# Notebook: a minibinder against a tautomerase family protein

## The starting design

The target is a tautomerase family protein from Gammaproteobacteria, and the binder is a 71-residue minibinder. All structures and outcomes below are computed; nothing here has been measured.

Target sequence: MPLYTVSTFNPIPQDKKQIIAKGITDTHCEITGAPAQFVQVLFFHGIKINKKQIAYVTGSIRSGRDASTKNKIITGFKEVIVNAIVTKQTNDSIGPERVSVVLQDVPAKWAIEGGAIMPEPGQEAEWLEKYAN

Starting binder sequence: QKKPRIIIIDLPLERETVIKYAEEQLKKSKKHPGFPQAKELFKEFKENPDDSDDAMIKFMERFVFLLRNYQ

The predicted pose of the binder on its target:
């Protein structure tokens, strides 16, 4: 964990999905210090939401991160998605307000990675030495 | 080698497609430690007539989470 879901009405082109998934992963890891191998990104399309929104992101993250950390994640994800989807040629007026991001806490003990219960935030290095052989 | 692993799954959010995807994933994941919970979650999803986007997203998020890769 985390698991991030990006949902849109139209399918995102494959090259842009790669950019978004990498940007989400990099943003999460830079802000939290978590290993990139814990991050999964899932895409859906065909959602029936407010058409003024360009994307809806949901995230399940390990409990124990404060509001400042979560806000940095939310802000960073909005910029990643806008920069990947919006081009200067067509939609200069579309900004991060057109991306919705909702985060949900999940206790680490409810998550399994590599057959082992996930570490609490900040305990990843010892966990990786023990279980990620 | 600790290269980032980016998993990309992209599905049309349609009930029949979600069901087909889940059936295929359960078939491949019988030895996964999350298989019993994922199978039960899928049964509950199939029995619930709620076709909303939110219901399908919640199911898929939980289902994918239960079947994360392990070694």
């Amino acid at each position: 964990m985390p698991l991030y879901t990006v949902s849109t009405f139209n399918p995102i082109p494959q090259d842009k999905k790669q950019i978004i998934a990498k940007g989400i992963t990099d943003t999460h890891c830079e802000i939290t210090g978590a290993p990139a191998q814990f991050v999964q990104v899932l895409f859906f399309h065909g959602i029936k939401i407010n058409k003024k929104q360009i994307a809806y992101v949901t995230g399940s993250i390990r409990s124990g991160r404060d509001a400042s950390t979560k806000n940095k994640i939310i802000t960073g994800f909005k910029e990643v998605i806008v920069n990947a989807i919006v081009t200067k040629q067509t939609n200069d007026s579309i900004g991060p307000e057109r991306v919705s991001v909702v985060l949900q806490d999940v206790p680490a003990k409810w998550a399994i990675e590599g057959g082992a219960i996930m570490p609490e935030p900040g305990q990843e290095a010892e966990w990786l030495e023990k279980y990620a052989n | 080698q600790k290269k980032p692993r980016i998993i990309i799954i992209d599905l049309p959010l349609e009930r029949e497609t979600v069901i087909k995807y889940a059936e295929e994933q359960l078939k491949k994941s019988k030895k996964h430690p999350g298989f019993p919970q994922a199978k039960e979650l899928f049964k509950e999803f199939k029995e619930n007539p709620d076709d909303s986007d939110d219901a399908m997203i919640k199911f898929m998020e939980r289902f994918v989470f239960l079947l994360r890769n392990y070694q």

The binder lays its strand, residues 7 to 12, beside a target strand, pairing backbone to backbone with target Phe43 and His45. Binder Asp10 forms a salt bridge with target Lys17. The binder's third helix covers the same sheet: Ile57 and Met60 rest on target Phe44, Glu61 hydrogen-bonds target Thr5 and Thr58, and Phe65 touches target Met1 and Ala111. In the loop beyond, binder Arg68 reaches target Phe38, Gln40 and Glu113. Each mutant below is compared with the parent sequence, the best design so far.

## Ile57Arg + Arg68Gln

Here's the takeaway for Ile57Arg + Arg68Gln: binding is predicted to hold steady. On helix 3, Ile57 sits against target Phe44, while Arg57 moves to target Tyr56. In the loop, Arg68 has a salt bridge with target Glu113 and hydrogen bonds to Gln40 and the backbone of Phe38; Gln68 only grazes Gln40. The whole pose shifts, so the contacts don't show why these losses cost nothing. The parent sequence stays.

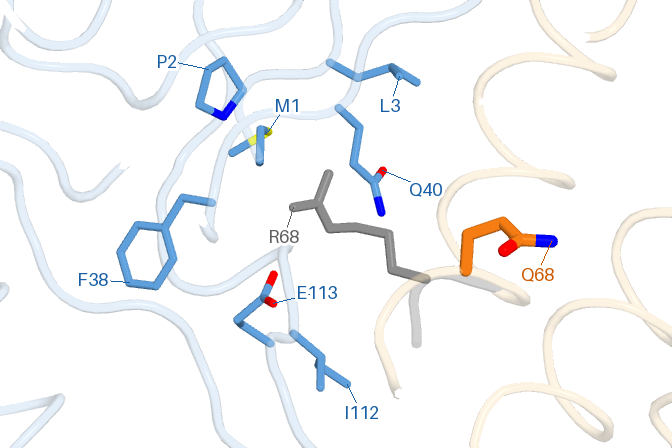
Arg68Gln near target Phe38, Gln40 and Glu113, with the old side chain gray, the new one orange and the target's residues blue. Here and below, any dashes link polar atoms that lie close in one sampled model; the discussion ignores those that don't recur across predictions.

## Asp53Ser

Consider Asp53Ser, at the start of helix 3. Relative to the parent sequence, the predicted affinity is neither raised nor lowered. Asp53 touches target Ile47 and its side chain hydrogen-bonds the backbone of target Lys48. Ser53 keeps the first contact and loses the second, which suggests that this hydrogen bond counts for little in the model. The parent sequence is unchanged.

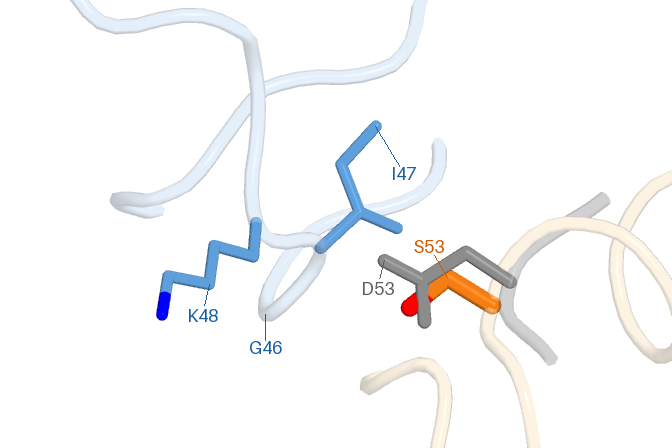
Asp53Ser beside target Ile47 and Lys48.

## Leu13Ile

After Leu13Ile, the predicted affinity for the target is the same. Position 13 lies in the loop after the binder's strand. Both side chains meet target Phe44 and Ile47, both residues keep the backbone pairing with target His45, and isoleucine adds a touch on Gly46. The two are similar in size and equally greasy, which probably explains the tie. Leu13 stays in the parent sequence.

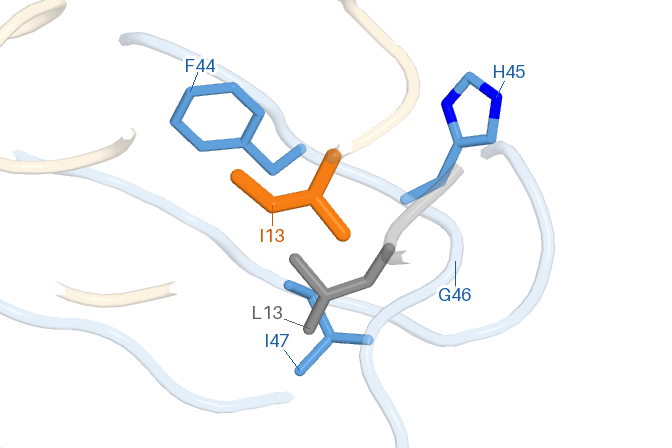
Leu13Ile beside target Phe44, Gly46 and Ile47.

## Leu13Ala + Phe65Leu

Scored Leu13Ala + Phe65Leu. Verdict: a predicted gain. The smaller Ala13 still touches target Phe44 and Ile47 and keeps its backbone bond to His45. On helix 3, Phe65 contacts target Met1 and Ala111, whereas Leu65 contacts Leu3. The pose shifts, bringing binder Val18 and Met56 onto target Phe44 and Ile57 onto Ile47. Smaller side chains may let the binder settle closer, but the two swaps aren't separated. Both enter the parent sequence.

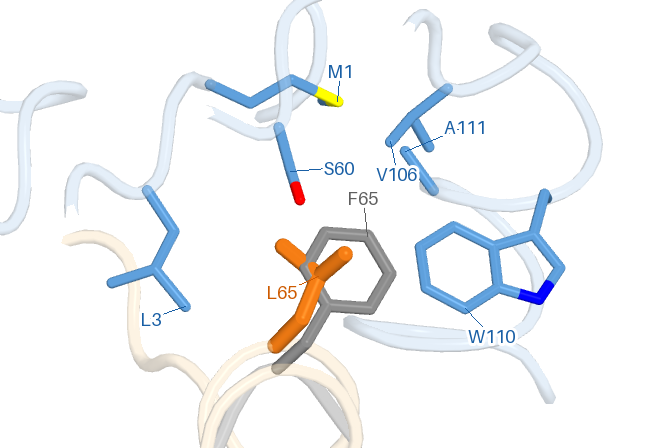
Phe65Leu near target Met1, Leu3 and Ala111.

## Ile7Asn + Arg68Gln

By the model's reckoning, the Ile7Asn + Arg68Gln mutant is a far stronger binder than the parent sequence. At the start of the strand, Ile7 rests on target Gln40 and pairs with the backbone of Val41. Asn7 keeps both contacts, and its side chain adds hydrogen bonds to the backbone of target Gln37 and Val39. Gln68 still bonds the backbone of target Met1 and Phe38, but gives up Arg68's bonds to Pro2 and Gln40. Binder Asp10 also loses its bond to target His45. Asparagine's polarity plausibly suits the backbone it meets, though the pair is only tested together. Both swaps are carried forward.

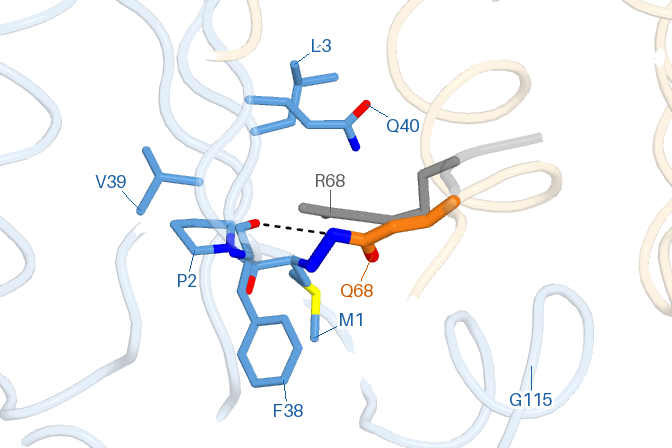
Arg68Gln near target Met1, Pro2, Phe38 and Gln40.

## Leu11Lys + Arg62Asp

Here's the takeaway for Leu11Lys + Arg62Asp: binding is predicted to deteriorate sharply. In the strand, Lys11 retains everything listed for Leu11: the backbone pairing with target Phe43 and His45, and the contact with Phe44. On helix 3, Arg62 lies against target Trp110, while Asp62 has no steady contact. Gln68 picks up a hydrogen bond to target Glu113. Losing the Trp110 contact may contribute, but the contacts don't account for so large a drop. The parent sequence stands.

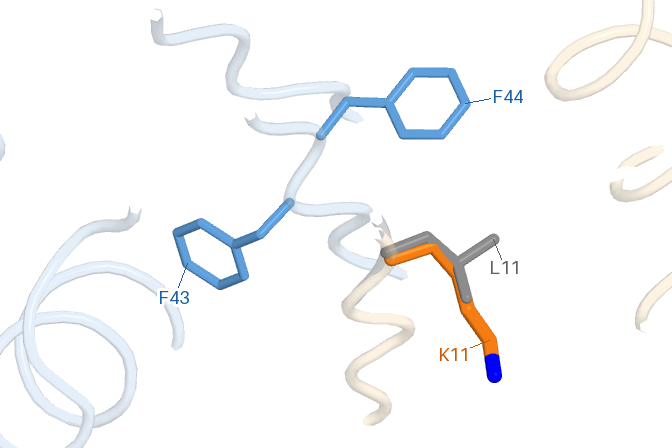
Leu11Lys beside target Phe43 and Phe44.

## Met56Lys + Ile57Lys

Consider Met56Lys + Ile57Lys, neighbors on helix 3. Relative to the parent sequence, the predicted affinity is raised. Lys56 touches target Phe44 just as Met56 does. Lys57 also stays on Phe44, trades Ile57's contact with target Ile47 for one with Thr58, and hydrogen-bonds Thr58. A lysine has a long greasy stem and a polar tip, so it can plausibly serve both neighbors. The gain belongs to the pair, and both lysines join the parent sequence.

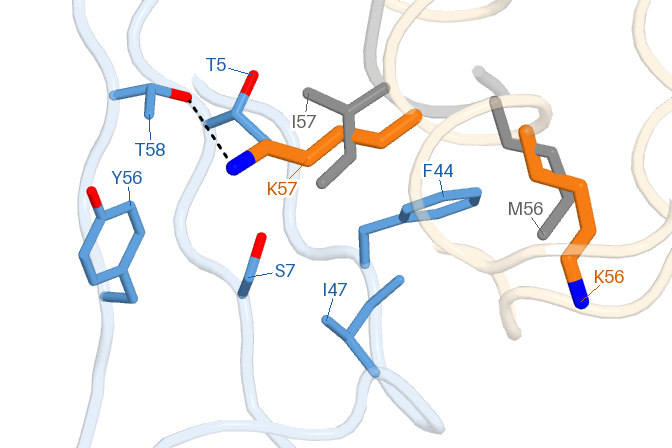
Met56Lys and Ile57Lys near target Phe44, Ile47 and Thr58.

## Ile9Arg + Pro12Ser

After Ile9Arg + Pro12Ser, the predicted affinity for the target is lower. Both positions are in the strand. Arg9 keeps Ile9's backbone pairing with target Val41 and Phe43 and its contact with Leu42, and adds a hydrogen bond to Gln40. Ser12 still touches target His45, as Pro12 does. Elsewhere, binder Leu65 leaves target Ser60 for Met1, and Pro33 reaches Gly115. Nothing in these contacts explains the loss. The parent sequence stays.

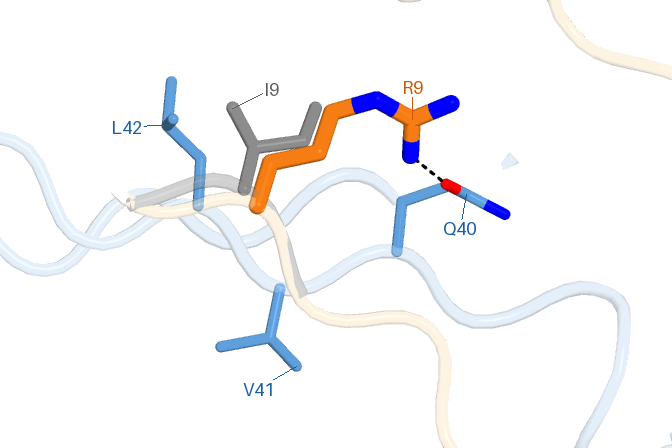
Ile9Arg near target Gln40, Val41 and Leu42.

## Ile8Met + Leu11Tyr

Scored Ile8Met + Leu11Tyr. Verdict: a large predicted loss. Met8 keeps Ile8's contacts with target Ala21 and Phe43 and adds Lys17 and Gln18. Tyr11 stays on target Phe44 and paired with the backbone of Phe43, but the backbone bond to His45 disappears. The bulk of tyrosine may disturb the strand here, though Met8 can't be cleared of blame. The parent sequence keeps Ile8 and Leu11.

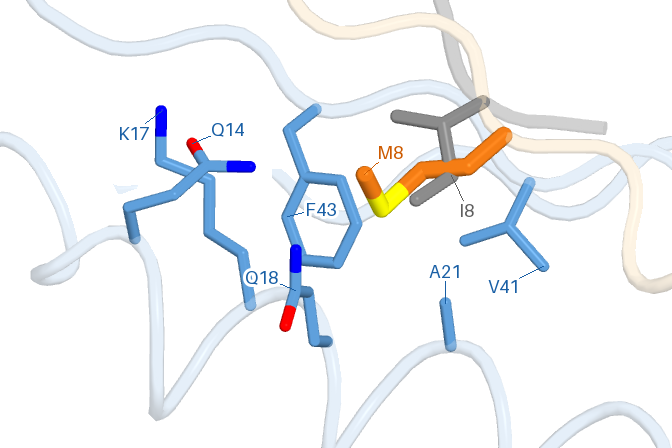
Ile8Met near target Lys17, Gln18, Ala21 and Phe43.

## Glu24Lys + Gln37Lys

By the model's reckoning, the Glu24Lys + Gln37Lys mutant is as good a binder as the parent sequence. On helix 1, neither Glu24 nor Lys24 has a steady contact with the target. On helix 2, Gln37 just brushes target Glu113, and Lys37 doesn't hold on to it. With so little contact to lose or gain, a tie is unsurprising. Neither swap is kept.

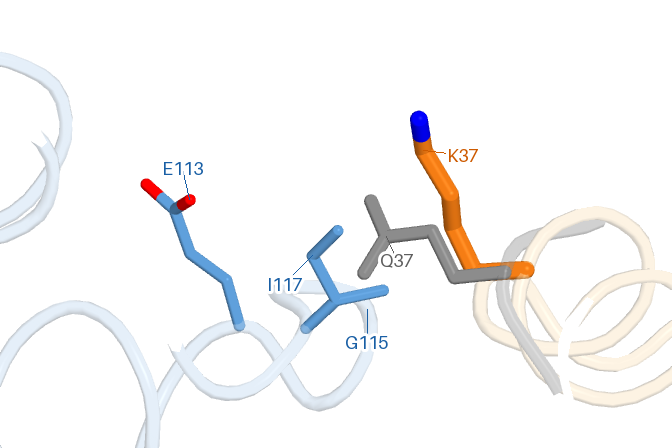
Gln37Lys near target Glu113, Gly115 and Ile117.

## Asn69Pro

Here's the takeaway for Asn69Pro: binding is predicted to improve. In the loop after helix 3, Asn69 has no steady contact, while Pro69 rests against target Phe38 and Gln40. This is a single swap, so the gain is its own. The likely reason is that nonpolar proline suits the surface of Phe38 better than polar asparagine does. Pro69 enters the parent sequence.

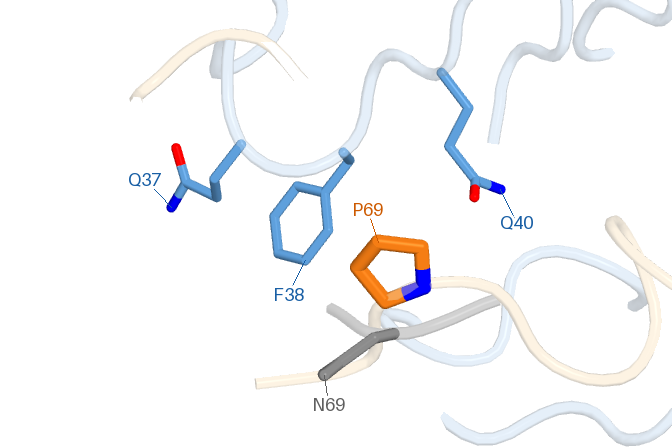
Asn69Pro near target Gln37, Phe38 and Gln40.

## Glu40Lys + Met60Glu

Consider Glu40Lys + Met60Glu. Relative to the parent sequence, the predicted affinity is lowered by a wide margin. Glu40, on helix 2, has no steady contact with the target. Met60, on helix 3, lies against target Leu42 and Phe44. For the mutant, neither new side chain can be placed reliably. Putting a negative charge where greasy Met60 meets two greasy residues is the likelier harm, though the swaps come together. The parent sequence stays.

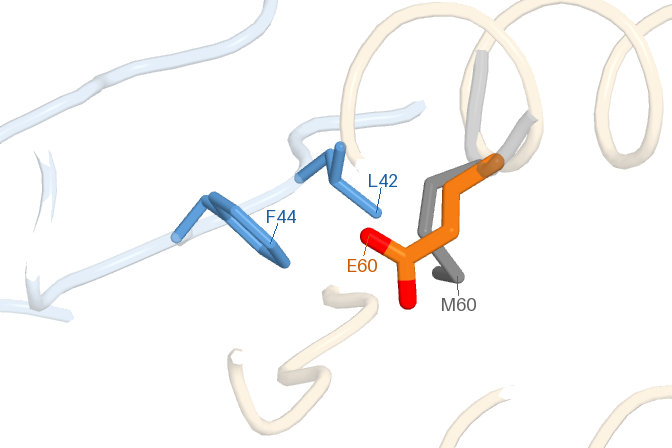
Met60Glu beside target Leu42 and Phe44.

## Ala13Met

After Ala13Met, the predicted affinity for the target is far lower. Met13 itself keeps Ala13's contacts with target Phe44 and Ile47 and the backbone bond to His45. The damage shows around it: binder Val18 and Lys56 come off target Phe44, and Asp53 comes off Ile47. New salt bridges from binder Lys58 and Arg62 to target Glu120 don't compensate. The longer side chain probably crowds its neighbors. Ala13 remains.

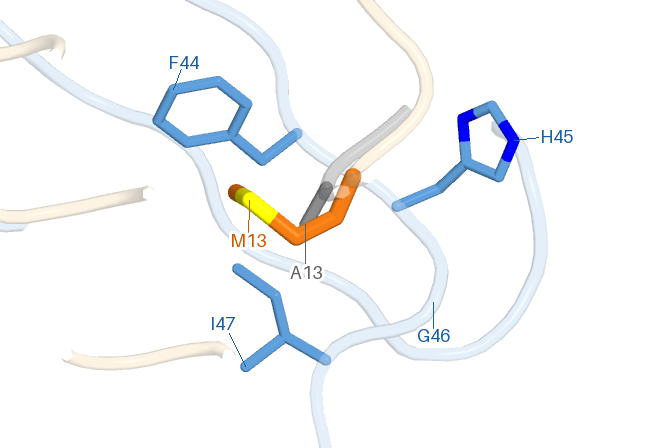
Ala13Met beside target Phe44, His45 and Ile47.

## Lys56Leu

Scored Lys56Leu. Verdict: neutral, as predicted affinity goes. Lys56 and Leu56 both rest on target Phe44, and no other contact changes. The greasy part of either side chain seems to be enough for this aromatic ring, with no sign that the charge matters. The parent sequence keeps Lys56.

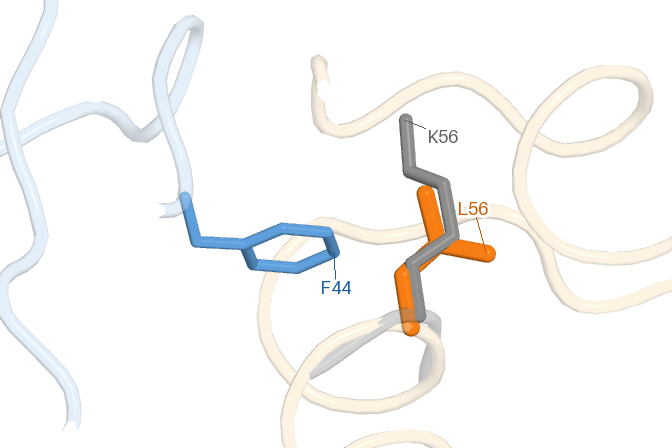
Lys56Leu beside target Phe44.

## Asp53Gly + Glu61Asp

By the model's reckoning, the Asp53Gly + Glu61Asp mutant is as good a binder as the parent sequence. Gly53 hardly meets target Ile47 and loses the bond to the backbone of Lys48. On the same helix, Asp61 keeps Glu61's contact with target Leu3 and hydrogen bond to Thr5, but loses the one to Thr58. Binder Arg62 gains a salt bridge with target Glu120, and Gln37 a contact with Ile117; these may offset the losses. The parent sequence is unchanged.

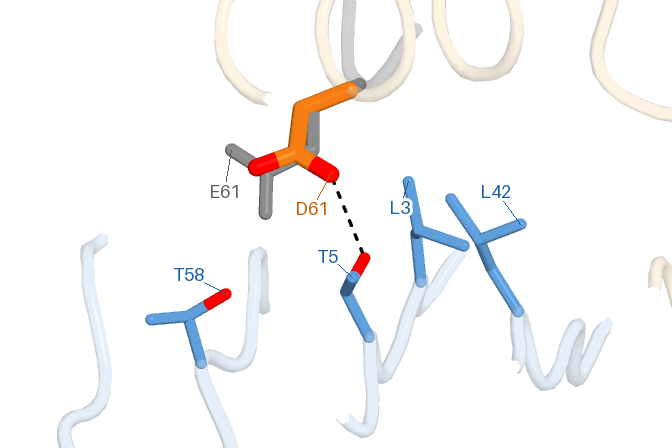
Glu61Asp near target Leu3, Thr5 and Thr58.

## Ile6Ala + Glu44Tyr

Here's the takeaway for Ile6Ala + Glu44Tyr: binding is predicted to hold steady. Just before the strand, Ile6 touches target Ala21 and Lys22, while the smaller Ala6 touches Ala21 and Thr25. On helix 2, Glu44 has no steady contact, and Tyr44 finds target Pro121. That new contact may make up for the trimmed one, but the pair can't say. Neither swap is adopted.

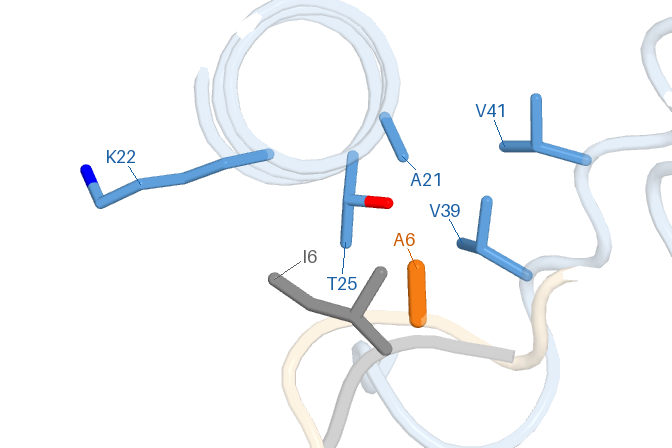
Ile6Ala near target Ala21, Lys22 and Thr25.

## The best design

The overall best is the parent sequence as it stands after Asn69Pro. It carries Ile7Asn, Leu13Ala, Met56Lys, Ile57Lys, Phe65Leu, Arg68Gln and Asn69Pro, and is predicted to bind far better than the starting design.

Final binder sequence: QKKPRINIIDLPAERETVIKYAEEQLKKSKKHPGFPQAKELFKEFKENPDDSDDAKKKFMERFVLLLQPYQ

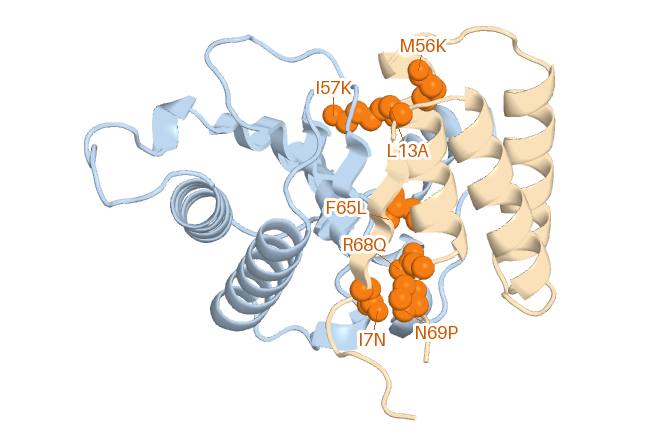
The whole final complex, target pale blue and binder pale orange, with the side chains that differ from the start as orange spheres.

## What this target wants from a binder

The predictions favor a binder strand paired with target residues 41 to 45. Within it, Leu11 looks best left alone: lysine and tyrosine there both came with large losses, each alongside another swap. Ile9 and Pro12 also look worth keeping, with the same doubt. Position 7 favors a polar side chain such as asparagine, which can bond the backbone of target Gln37 and Val39.

At position 13, next to target Phe44 and Ile47, the predictions favor something small. Methionine in place of alanine is the clearest warning, because it was tested alone.

Target Phe44 is the center of helix 3's footprint. Position 60 appears to need a greasy side chain, and a negative charge is best avoided. Position 56 accepts lysine or leucine equally, and lysine at 57 can add a bond to target Thr58. An acid at 61 serves target Thr5. Position 53 is tolerant, since serine alone changes nothing.

Past the helix, proline at 69 is a well-isolated gain against target Phe38. Positions 24 and 37 sit at or beyond the edge, and changing them to lysine offers no predicted benefit.